# Side-chain swaps in a minibinder against an amino acid ABC transporter substrate-binding protein

Target, an amino acid ABC transporter substrate-binding protein from Pseudomonadota: MRICKLHPRSILHTLALALTLSFTSLLQAGDLDAIQARGYLHVVTEDDFRPFEFVDNGKPSGFNHDMIAELRQYAPFEIRSSIIPWAGMMAALSAGRYDAAVTGTIVTTDRLKAFNFVAPTAAATHYFIRRADDESLASIADLDGKTVGVQAGSAQLARLPELQAMLERTGGKLGRVVEYPSYPEVYADLASGRLDYAINTIIGARAVVEEHPGRFALGLPVSGPGFHGWMIAKDRPEVLAFLTDFVNHLRDSGRLGELQTKWFGQDFPELPREAITSAEQFQSLTTVD

Starting 63-residue minibinder: MKTKKEIFDEALDILIDLQDEVQDNSSLSDEEKFEERSFLRDEMKAVIKVMKKHVPNVDWVRM

The two are predicted to dock like this:
């Protein structure tokens, strides 16, 4: 007698009305209600982006998997985690397959067309990298006319106008730019002397200097501020606020700084506390005086 | 008529759906779920490798 205590047609109209009201309420009340009804927040990582998120001997590891462990203790619902390749992730996120991409990806103006970003989890400011024995590259002015390597299609390439402006203030100019399919090829040509310097994020630059002791050295900043941030589809303001509050909770407790030091070798105490939701906001955050 | 990009996106979608089915399968251990989902991720990589040869203008760079 669980199925119907009244006329079958009355039950169907009541259920249809209840489902309609529930569906309408869910669409009107927002994105966090959908997660609560489903019973979990679904995050996605990639499997091959050290030190942010990777799989090591069958185990999920890295900064973002430690962050997910903290999120499981913080959230009032289950956190489901999927691991997929980067190259399909943005399409899957846009299609609503996941609630957040919890990755080491970089905030860019192009990505802000389709996504909002949680309050940043790490700095992605660009630095130059030189050969360790090339101490002639000690200032921005020393990069005048020098040959630089970057990955094709990267934020490093897209933000080169900032370095050009820095050089122009010193009376210099950006030299030849060589684009590569990947950073291992950039570093091979830096080591061989085909490049004078390379550009990566502070985290990427420190990683290659540490991985090759005595081969490379970290230079100076060549961009305004840059950010790693978790991506969320545009129409998810409550999920965005929830995850931003979580990141700031970890910042305020000192736990975010501990995880940054563990995985990146330094903390980043000056990150924005706000989610990044527009190109205009991003540009204001990346502008140096 | 489906574009090449749409065909590849559908193939990836099927593999994501299978990952979700594995996750929801209460008869599997956590280890069995992780192993089967890892296999499906490797199949997604194979699809992407072919897709890169046939579909232009896809954001392949994480940085």
């Amino acid at each position: 007698m669980r199925i119907c205590k009244l006329h079958p047609r009355s039950i169907l109209h009541t259920l249809a009305l209840a489902l309609t009201l529930s569906f309408t309420s869910l669409l009107q009340a927002g994105d966090l209600d959908a997660i609560q009804a489903r019973g979990y927040l679904h995050v996605v990582t990639e499997d091959d982006f050290r030190p942010f998120e990777f799989v090591d001997n069958g185990k999920p590891s890295g900064f973002n998997h430690d962050m997910i462990a903290e999120l499981r203790q913080y959230a009032p619902f289950e956190i489901r985690s999927s691991i997929i390749p980067w190259a399909g992730m943005m399409a899957a996120l846009s299609a609503g397959r996941y609630d957040a991409a919890v990755t080491g990806t970089i905030v860019t103006t192009d990505r802000l067309k389709a996504f909002n970003f949680v309050a940043p989890t790490a700095a992605a400011t660009h630095y130059f990298i030189r050969r360790a024995d090339d101490e002639s590259l000690a200032s921005i002015a020393d990069l005048d006319g020098k040959t630089v390597g970057v990955q094709a299609g990267s934020a490093q390439l897209a933000r080169l106008p900032e370095l050009q402006a820095m050089l122009e203030r010193t009376g210099g100019k950006l030299g030849r730019v060589v684009e590569y399919p990947s950073y291992p090829e950039v570093y091979a040509d830096l080591a061989s002397g085909r490049l004078d310097y390379a550009i990566n994020t502070i985290i990427g630059a420190r990683a290659v200097v540490e991985e090759h002791p005595g081969r490379f050295a970290l230079g100076l900043p060549v961009s305004g501020p840059g950010f790693h941030g978790w991506m969320i589809a545009k129409d998810r303001p409550e999920v965005l606020a929830f995850l931003t509050d979580f990141v700031n909770h970890l910042r305020d407790s000192g736990r975010l700084g501990e995880l940054q030091t563990k995985w990146f070798g330094q903390d980043f105490p000056e990150l924005p506390r706000e989610a990044i939701t527009s190109a205009e906001q991003f540009q204001s955050l990346t502008t140096v005086d | 008529m489906k574009t090449k990009k749409e065909i590849f996106d559908e193939a990836l979608d099927i593999l994501i759906d299978l990952q979700d089915e594995v996750q929801d399968n209460s008869s599997l251990s956590d280890e069995e779920k992780f192993e089967e989902r890892s296999f499906l991720r490797d199949e997604m990589k194979a699809v992407i490798k072919v897709m890169k040869k046939h579909v232009p203008n896809v954001d392949w760079v994480r940085m």

The binder's first helix lies along target R80 to I83, R97 and Y98. Its second helix covers target D47, V55, G58, P60 and I83 to A87. Its C-terminal tail reaches among target E46, F49, W86, R111 and Q151 to A155. All structures and binding effects described here are computed, and none has been measured in a laboratory. Each mutant carries two swaps in the binder and is compared with the running best.

Mutant 1 combines D13N and R62H. Helix 1's D13 forms a salt bridge with target R97. Tail residue R62 packs against target E46, F49 and W86, pairing its charge with E46. After these swaps, the predicted affinity is higher, and both are carried forward in the new running best. N13 only grazes R97. H62 retains the packing and hydrogen-bonds to E46, while binder V61 gains a backbone hydrogen bond to W86. The compact ring may seat the tail better, although neither swap is tested alone.

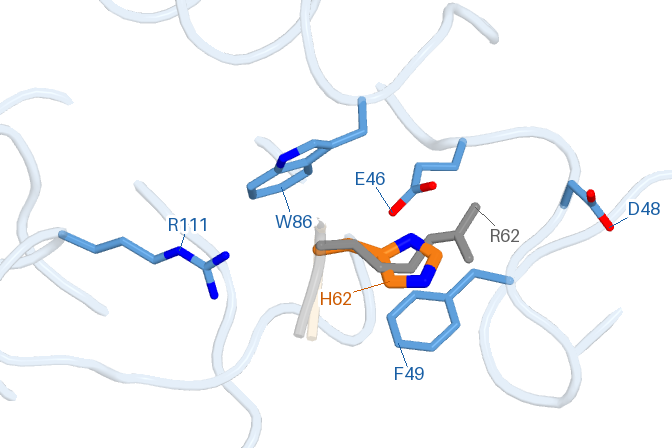
R62H beside target E46, D48, F49, W86 and R111, with the old side chain gray, the new one orange and target residues blue. These views use one predicted model apiece and draw its polar contacts as dashes; the discussion ignores those that don't recur across predictions.

Mutant 2 changes the tail with D59E and M63S. D59 contacts target W86 and M90 and forms a salt bridge with R111. M63 packs on target F49, Q156 and Y183 and makes a backbone hydrogen bond with A155. The predicted consequence is weakened binding. E59 keeps only M90, and S63 makes only glancing contacts. Loosening two tail attachments at once may account for the loss.

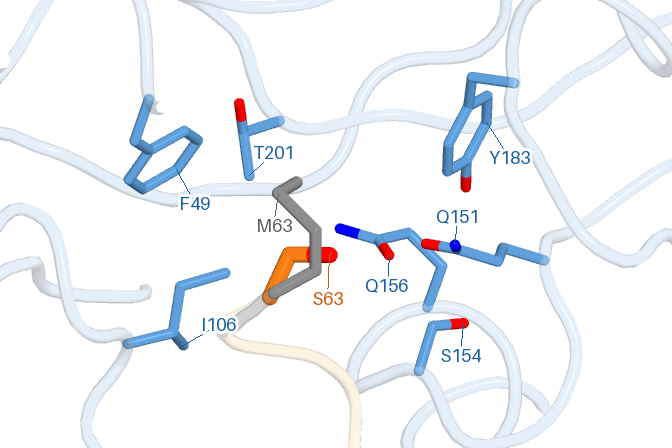
M63S with target F49, I106, Q151, S154, Q156 and Y183.

Mutant 3 pairs D20N with D59E. Helix 1's D20 now only brushes target H42, S82 and R97, while D59 holds W86, M90 and R111. Introducing these swaps leaves the predicted affinity about level, so neither is kept. N20 hydrogen-bonds to target S82, and E59 loses its firm contacts. The changes may offset each other, or both may matter little.

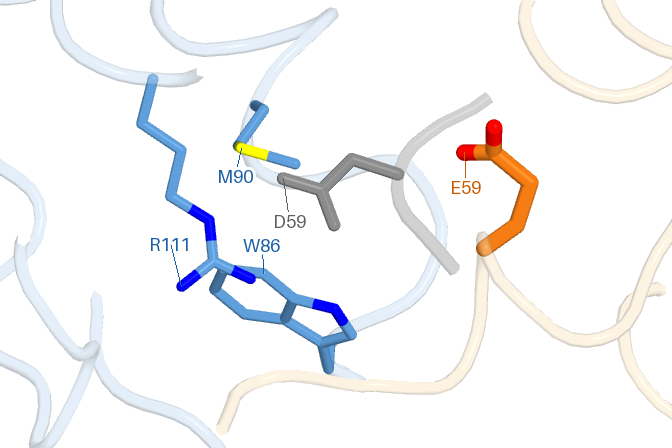
D59E with target W86, M90 and R111.

Mutant 4 joins D20N, at the same lightly engaged position, to I48V. Helix 2's I48 rests on target P85 and A87. The modeled complex suggests essentially unchanged binding, and the running best stands. N20 again bonds to S82, while the shorter V48 reaches only A87. Slightly less hydrophobic bulk seems tolerable here.

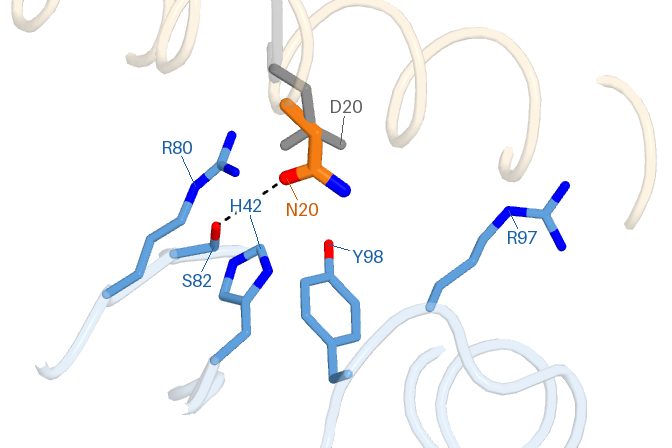
D20N with target H42, R80, S82, R97 and Y98.

Mutant 5 carries Q19L and R41L. Helix 1's Q19 hydrogen-bonds to the backbone of target I83. Helix 2's R41 lies across target I83 to P85 and forms a salt bridge with D47. After these swaps, the predicted affinity is much lower. L19 hardly reaches the target, and L41 packs only on D47 and P85. Leucine can supply neither polar link, which probably explains the drop.

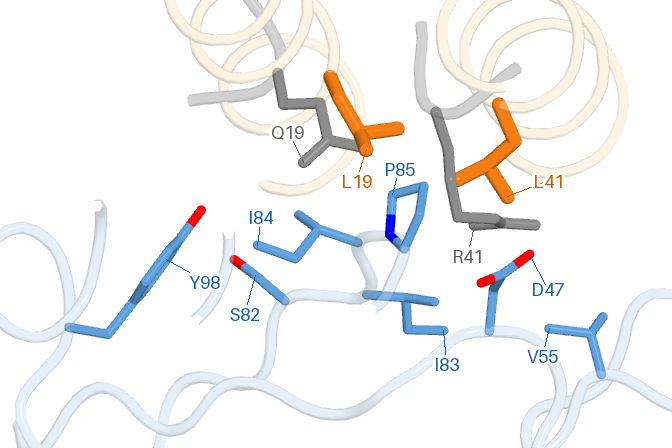
R41L and Q19L with target D47, S82, I83, I84 and P85.

Mutant 6 introduces I16W and H62Y. Helix 1's I16 packs on target R97 and Y98, and H62 sits among target E46, F49 and W86. The computed consequence is greatly weakened binding. The binder shifts, leaving W16 on target A92 and R97 and Y62 on A91, away from the histidine's site. One or both larger rings may not fit the original arrangement.

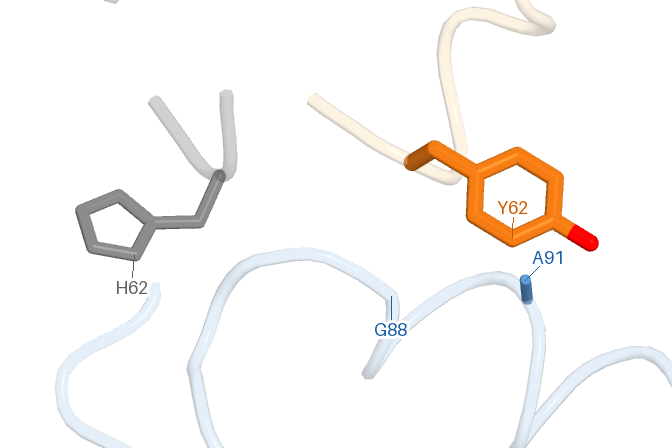
H62Y with target G88 and A91, the previous binder superimposed on the new pose.

Mutant 7 combines Q23L and M44F. Helix 1's Q23 has no stable partner, and helix 2's M44 packs on target I84 and P85. Introducing the pair lowers the predicted affinity. L23 gains target R80 and F44 adds G88, but the links from binder Q19 to I83 and from binder R41 to D47 break. The rigid phenyl ring may displace these neighbors.

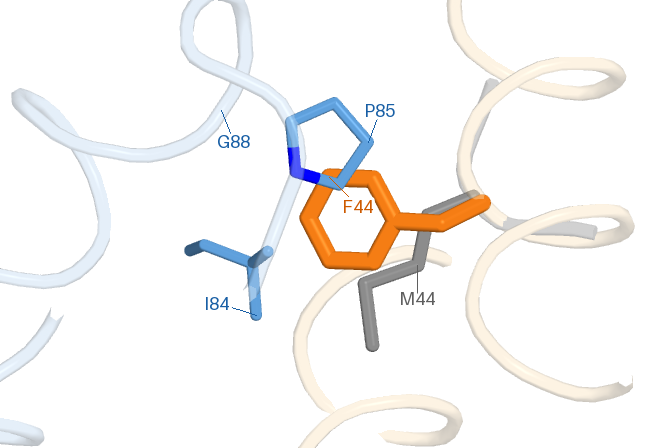
M44F with target I84, P85 and G88.

Mutant 8 carries D24S and F34Y. Helix 1's D24 forms a salt bridge with target R80, and helix 2's F34 covers target V55, G58 and P60. The model suggests that these swaps loosen binding sharply. S24 scarcely reaches R80, and Y34 keeps only G58. Both the lost charge pair and a hydroxyl on a nonpolar patch could contribute.

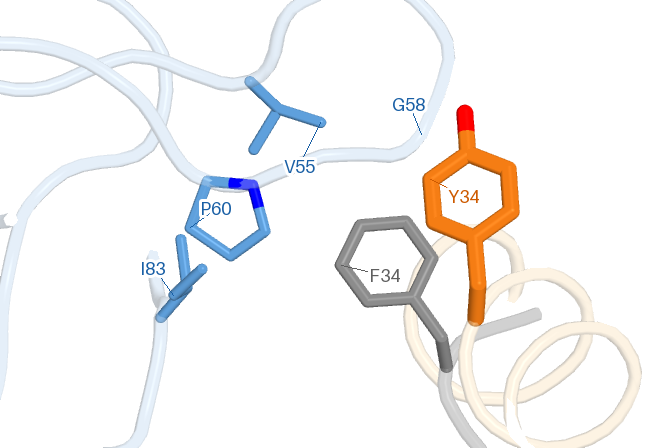
F34Y with target V55, G58, P60 and I83.

Mutant 9 tests D20Q and F34M, replacing the aspartate near target H42, S82 and R97 and the ring on V55, G58 and P60. After these swaps, the predicted affinity is lower. Q20 just grazes H42, and M34 just grazes G58. Because D20 had few contacts to lose, reduced packing at position 34 is the likelier cause.

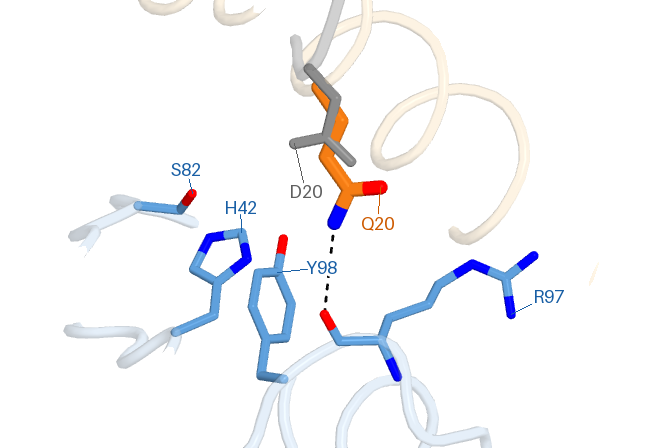
D20Q with target H42, S82, R97 and Y98.

Mutant 10 pairs Q19V with M44Y. Q19 bonds to the backbone of target I83, and M44 rests on I84 and P85. The predicted consequence is much weaker binding. No reliable placement of the binder emerges, so new contacts cannot be assigned. Valine cannot make the side-chain hydrogen bond, and tyrosine may crowd position 44, as phenylalanine seemed to.

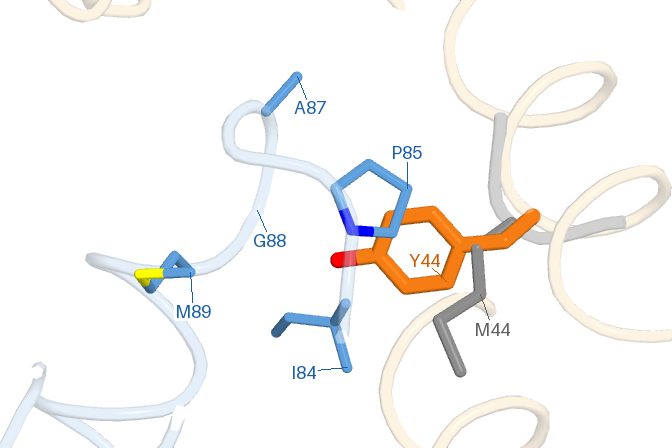
M44Y with target I84, P85, A87, G88 and M89.

Mutant 11 changes helix 1 with D9L and I16V. D9 lightly brushes target A91, and I16 packs on target R97 and Y98. Introducing these swaps greatly lowers the predicted affinity. The binder's position is uncertain, and contacts offer no explanation for so large an effect from these modest changes.

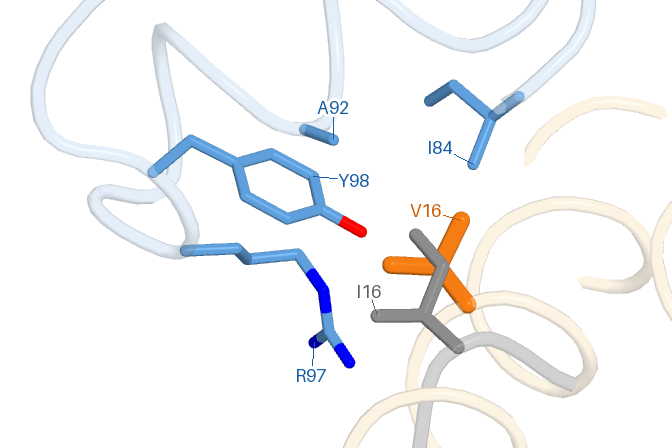
I16V with target I84, A92, R97 and Y98.

Mutant 12 combines R41P and H62Q. R41 spans target D47 and I83 to P85, while H62 engages E46, F49 and W86. The modeling suggests far looser binding. Again the complex has no dependable geometry. Proline removes the charge and probably distorts helix 2, while glutamine lacks histidine's ring, so either swap could be responsible.

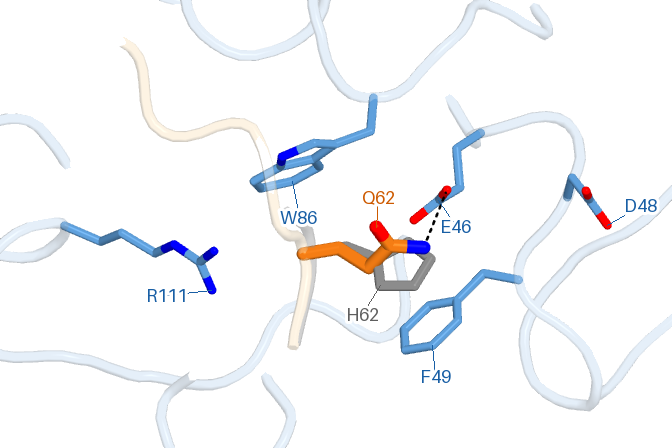
H62Q with target E46, D48, F49, W86 and R111.

Mutant 13 carries D20N and R37N. D20 lies loosely near target H42, S82 and R97, and helix 2's R37 hydrogen-bonds to S82. After these swaps, the predicted affinity is higher, and both enter the running best. N20 makes only faint contacts and N37 no stable ones. Binder Q23, however, now packs on target R80 and hydrogen-bonds to S82 and the S81 backbone. Removing the long arginine may give Q23 room. D20N brought no gain with earlier partners, but R37N is not tested alone.

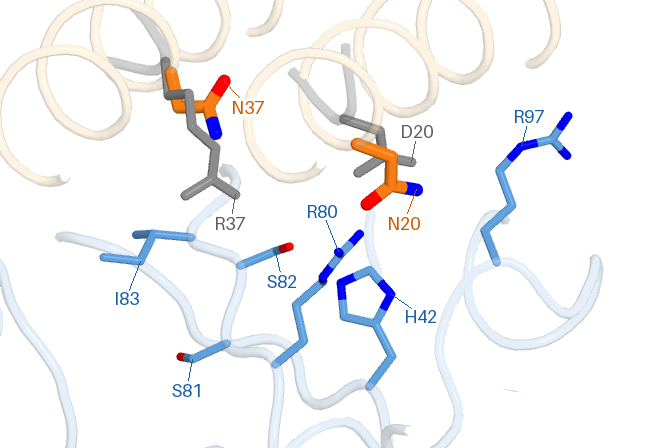
D20N and R37N with target H42, R80, S81, S82, I83 and R97.

Mutant 14 applies Q23L and D59E to this new running best. Q23 engages target R80 to S82, and D59 holds W86, M90 and R111. The predicted consequence is roughly preserved binding, and neither swap is retained. L23 keeps the R80 packing and E59 the R111 salt bridge. Q23's hydrogen bonds thus appear dispensable, which casts doubt on them as the source of the preceding gain.

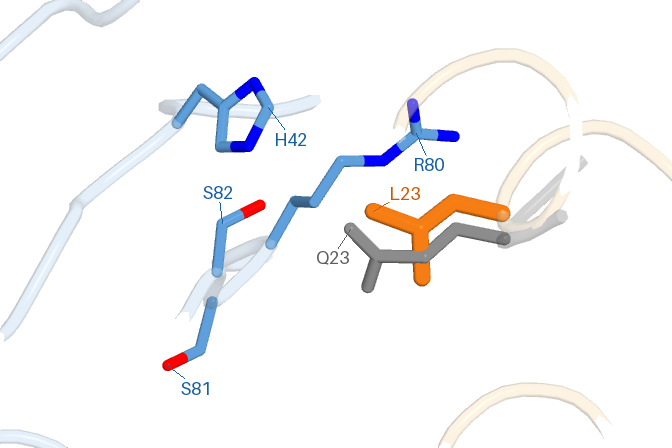
Q23L with target H42, R80, S81 and S82.

Mutant 15 pairs A46K with D59E. Helix 2's A46 has no regular target contact, whereas D59 touches W86, M90 and R111. Introducing the pair keeps the predicted affinity about the same, and the running best stands. K46 finds no partner, and E59 retains only the backbone bond to W86. The salt bridge at position 59 seems nonessential.

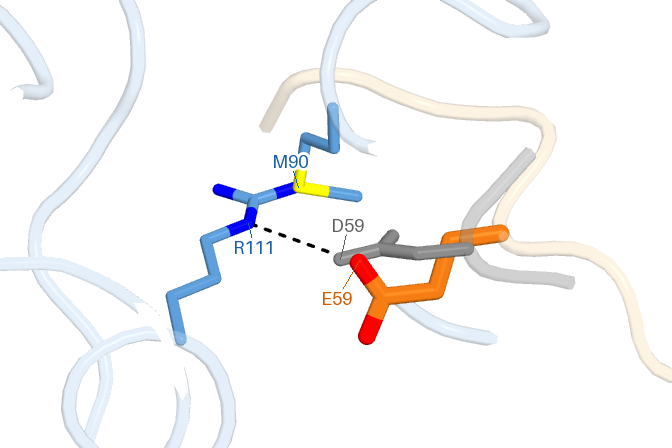
D59E with target M90 and R111.

Mutant 16 combines Q23L and M63S. Q23 contacts target R80 to S82, and M63 now packs on target F49 and I106 while bonding to the A155 backbone. The modeled complex suggests little change in binding, so neither swap is adopted. L23 stays on R80. Unlike in mutant 2, S63 keeps the A155 bond and adds one to target Q151, which may compensate for the lost packing.

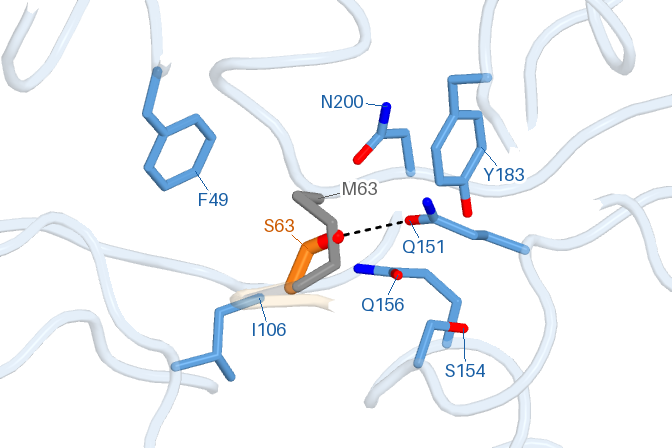
M63S with target F49, I106, Q151, S154, Q156 and Y183.

Mutant 17 carries D24N and H62W. D24 pairs with target R80, and H62 sits among E46, F49 and W86. After these swaps, the predicted affinity is lower. N24 holds R80 by a hydrogen bond instead of a salt bridge. W62 packs only on target R111, and binder D59 loses its contacts. Tryptophan, like tyrosine, may be too bulky for the histidine's site.

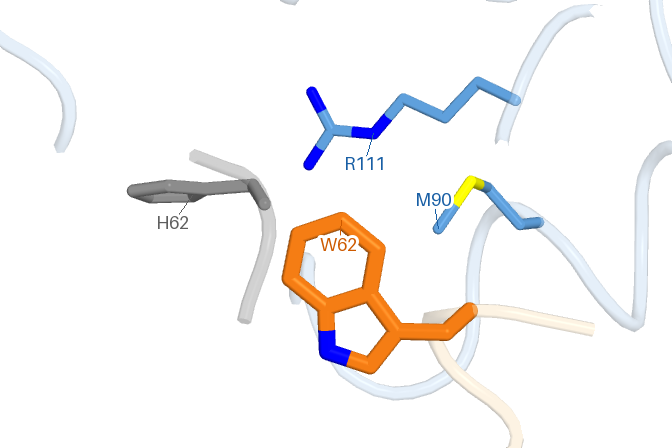
H62W with target M90 and R111, the previous binder superimposed on the new pose.

The best design overall is mutant 13, with D13N, D20N, R37N and R62H. Its interface is modeled with confidence, and it is predicted to bind more tightly than the starting design.

Final sequence: MKTKKEIFDEALNILIDLQNEVQDNSSLSDEEKFEENSFLRDEMKAVIKVMKKHVPNVDWVHM

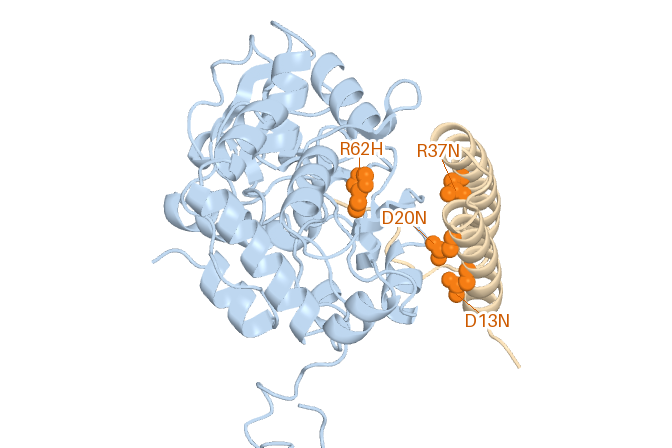
The final complex, with the target pale blue, the binder pale orange and side chains that differ from the start as orange spheres.

Because all swaps come in pairs, preferences at single positions remain inferences. The predictions favor polar links from binder Q19 to the target I83 backbone, from R41 to target D47, and from D24 to target R80. They favor hydrophobic packing by I16 on target R97 and Y98, F34 on target V55, G58 and P60, and flexible M44 on target I84 and P85. In the tail, they favor a compact histidine at 62 against target E46, F49 and W86, with the neighboring backbone hydrogen-bonded to the target. Neutral asparagines are compatible with positions 13, 20 and 37, while 23, 46, 48, 59 and 63 tolerate change in at least some pairings. The predictions argue against larger aromatic rings at 16, 44 and 62, against replacing F34 or shortening I16, and against giving up the polar side chains at 19, 24 and 41 for ones that cannot make the same links.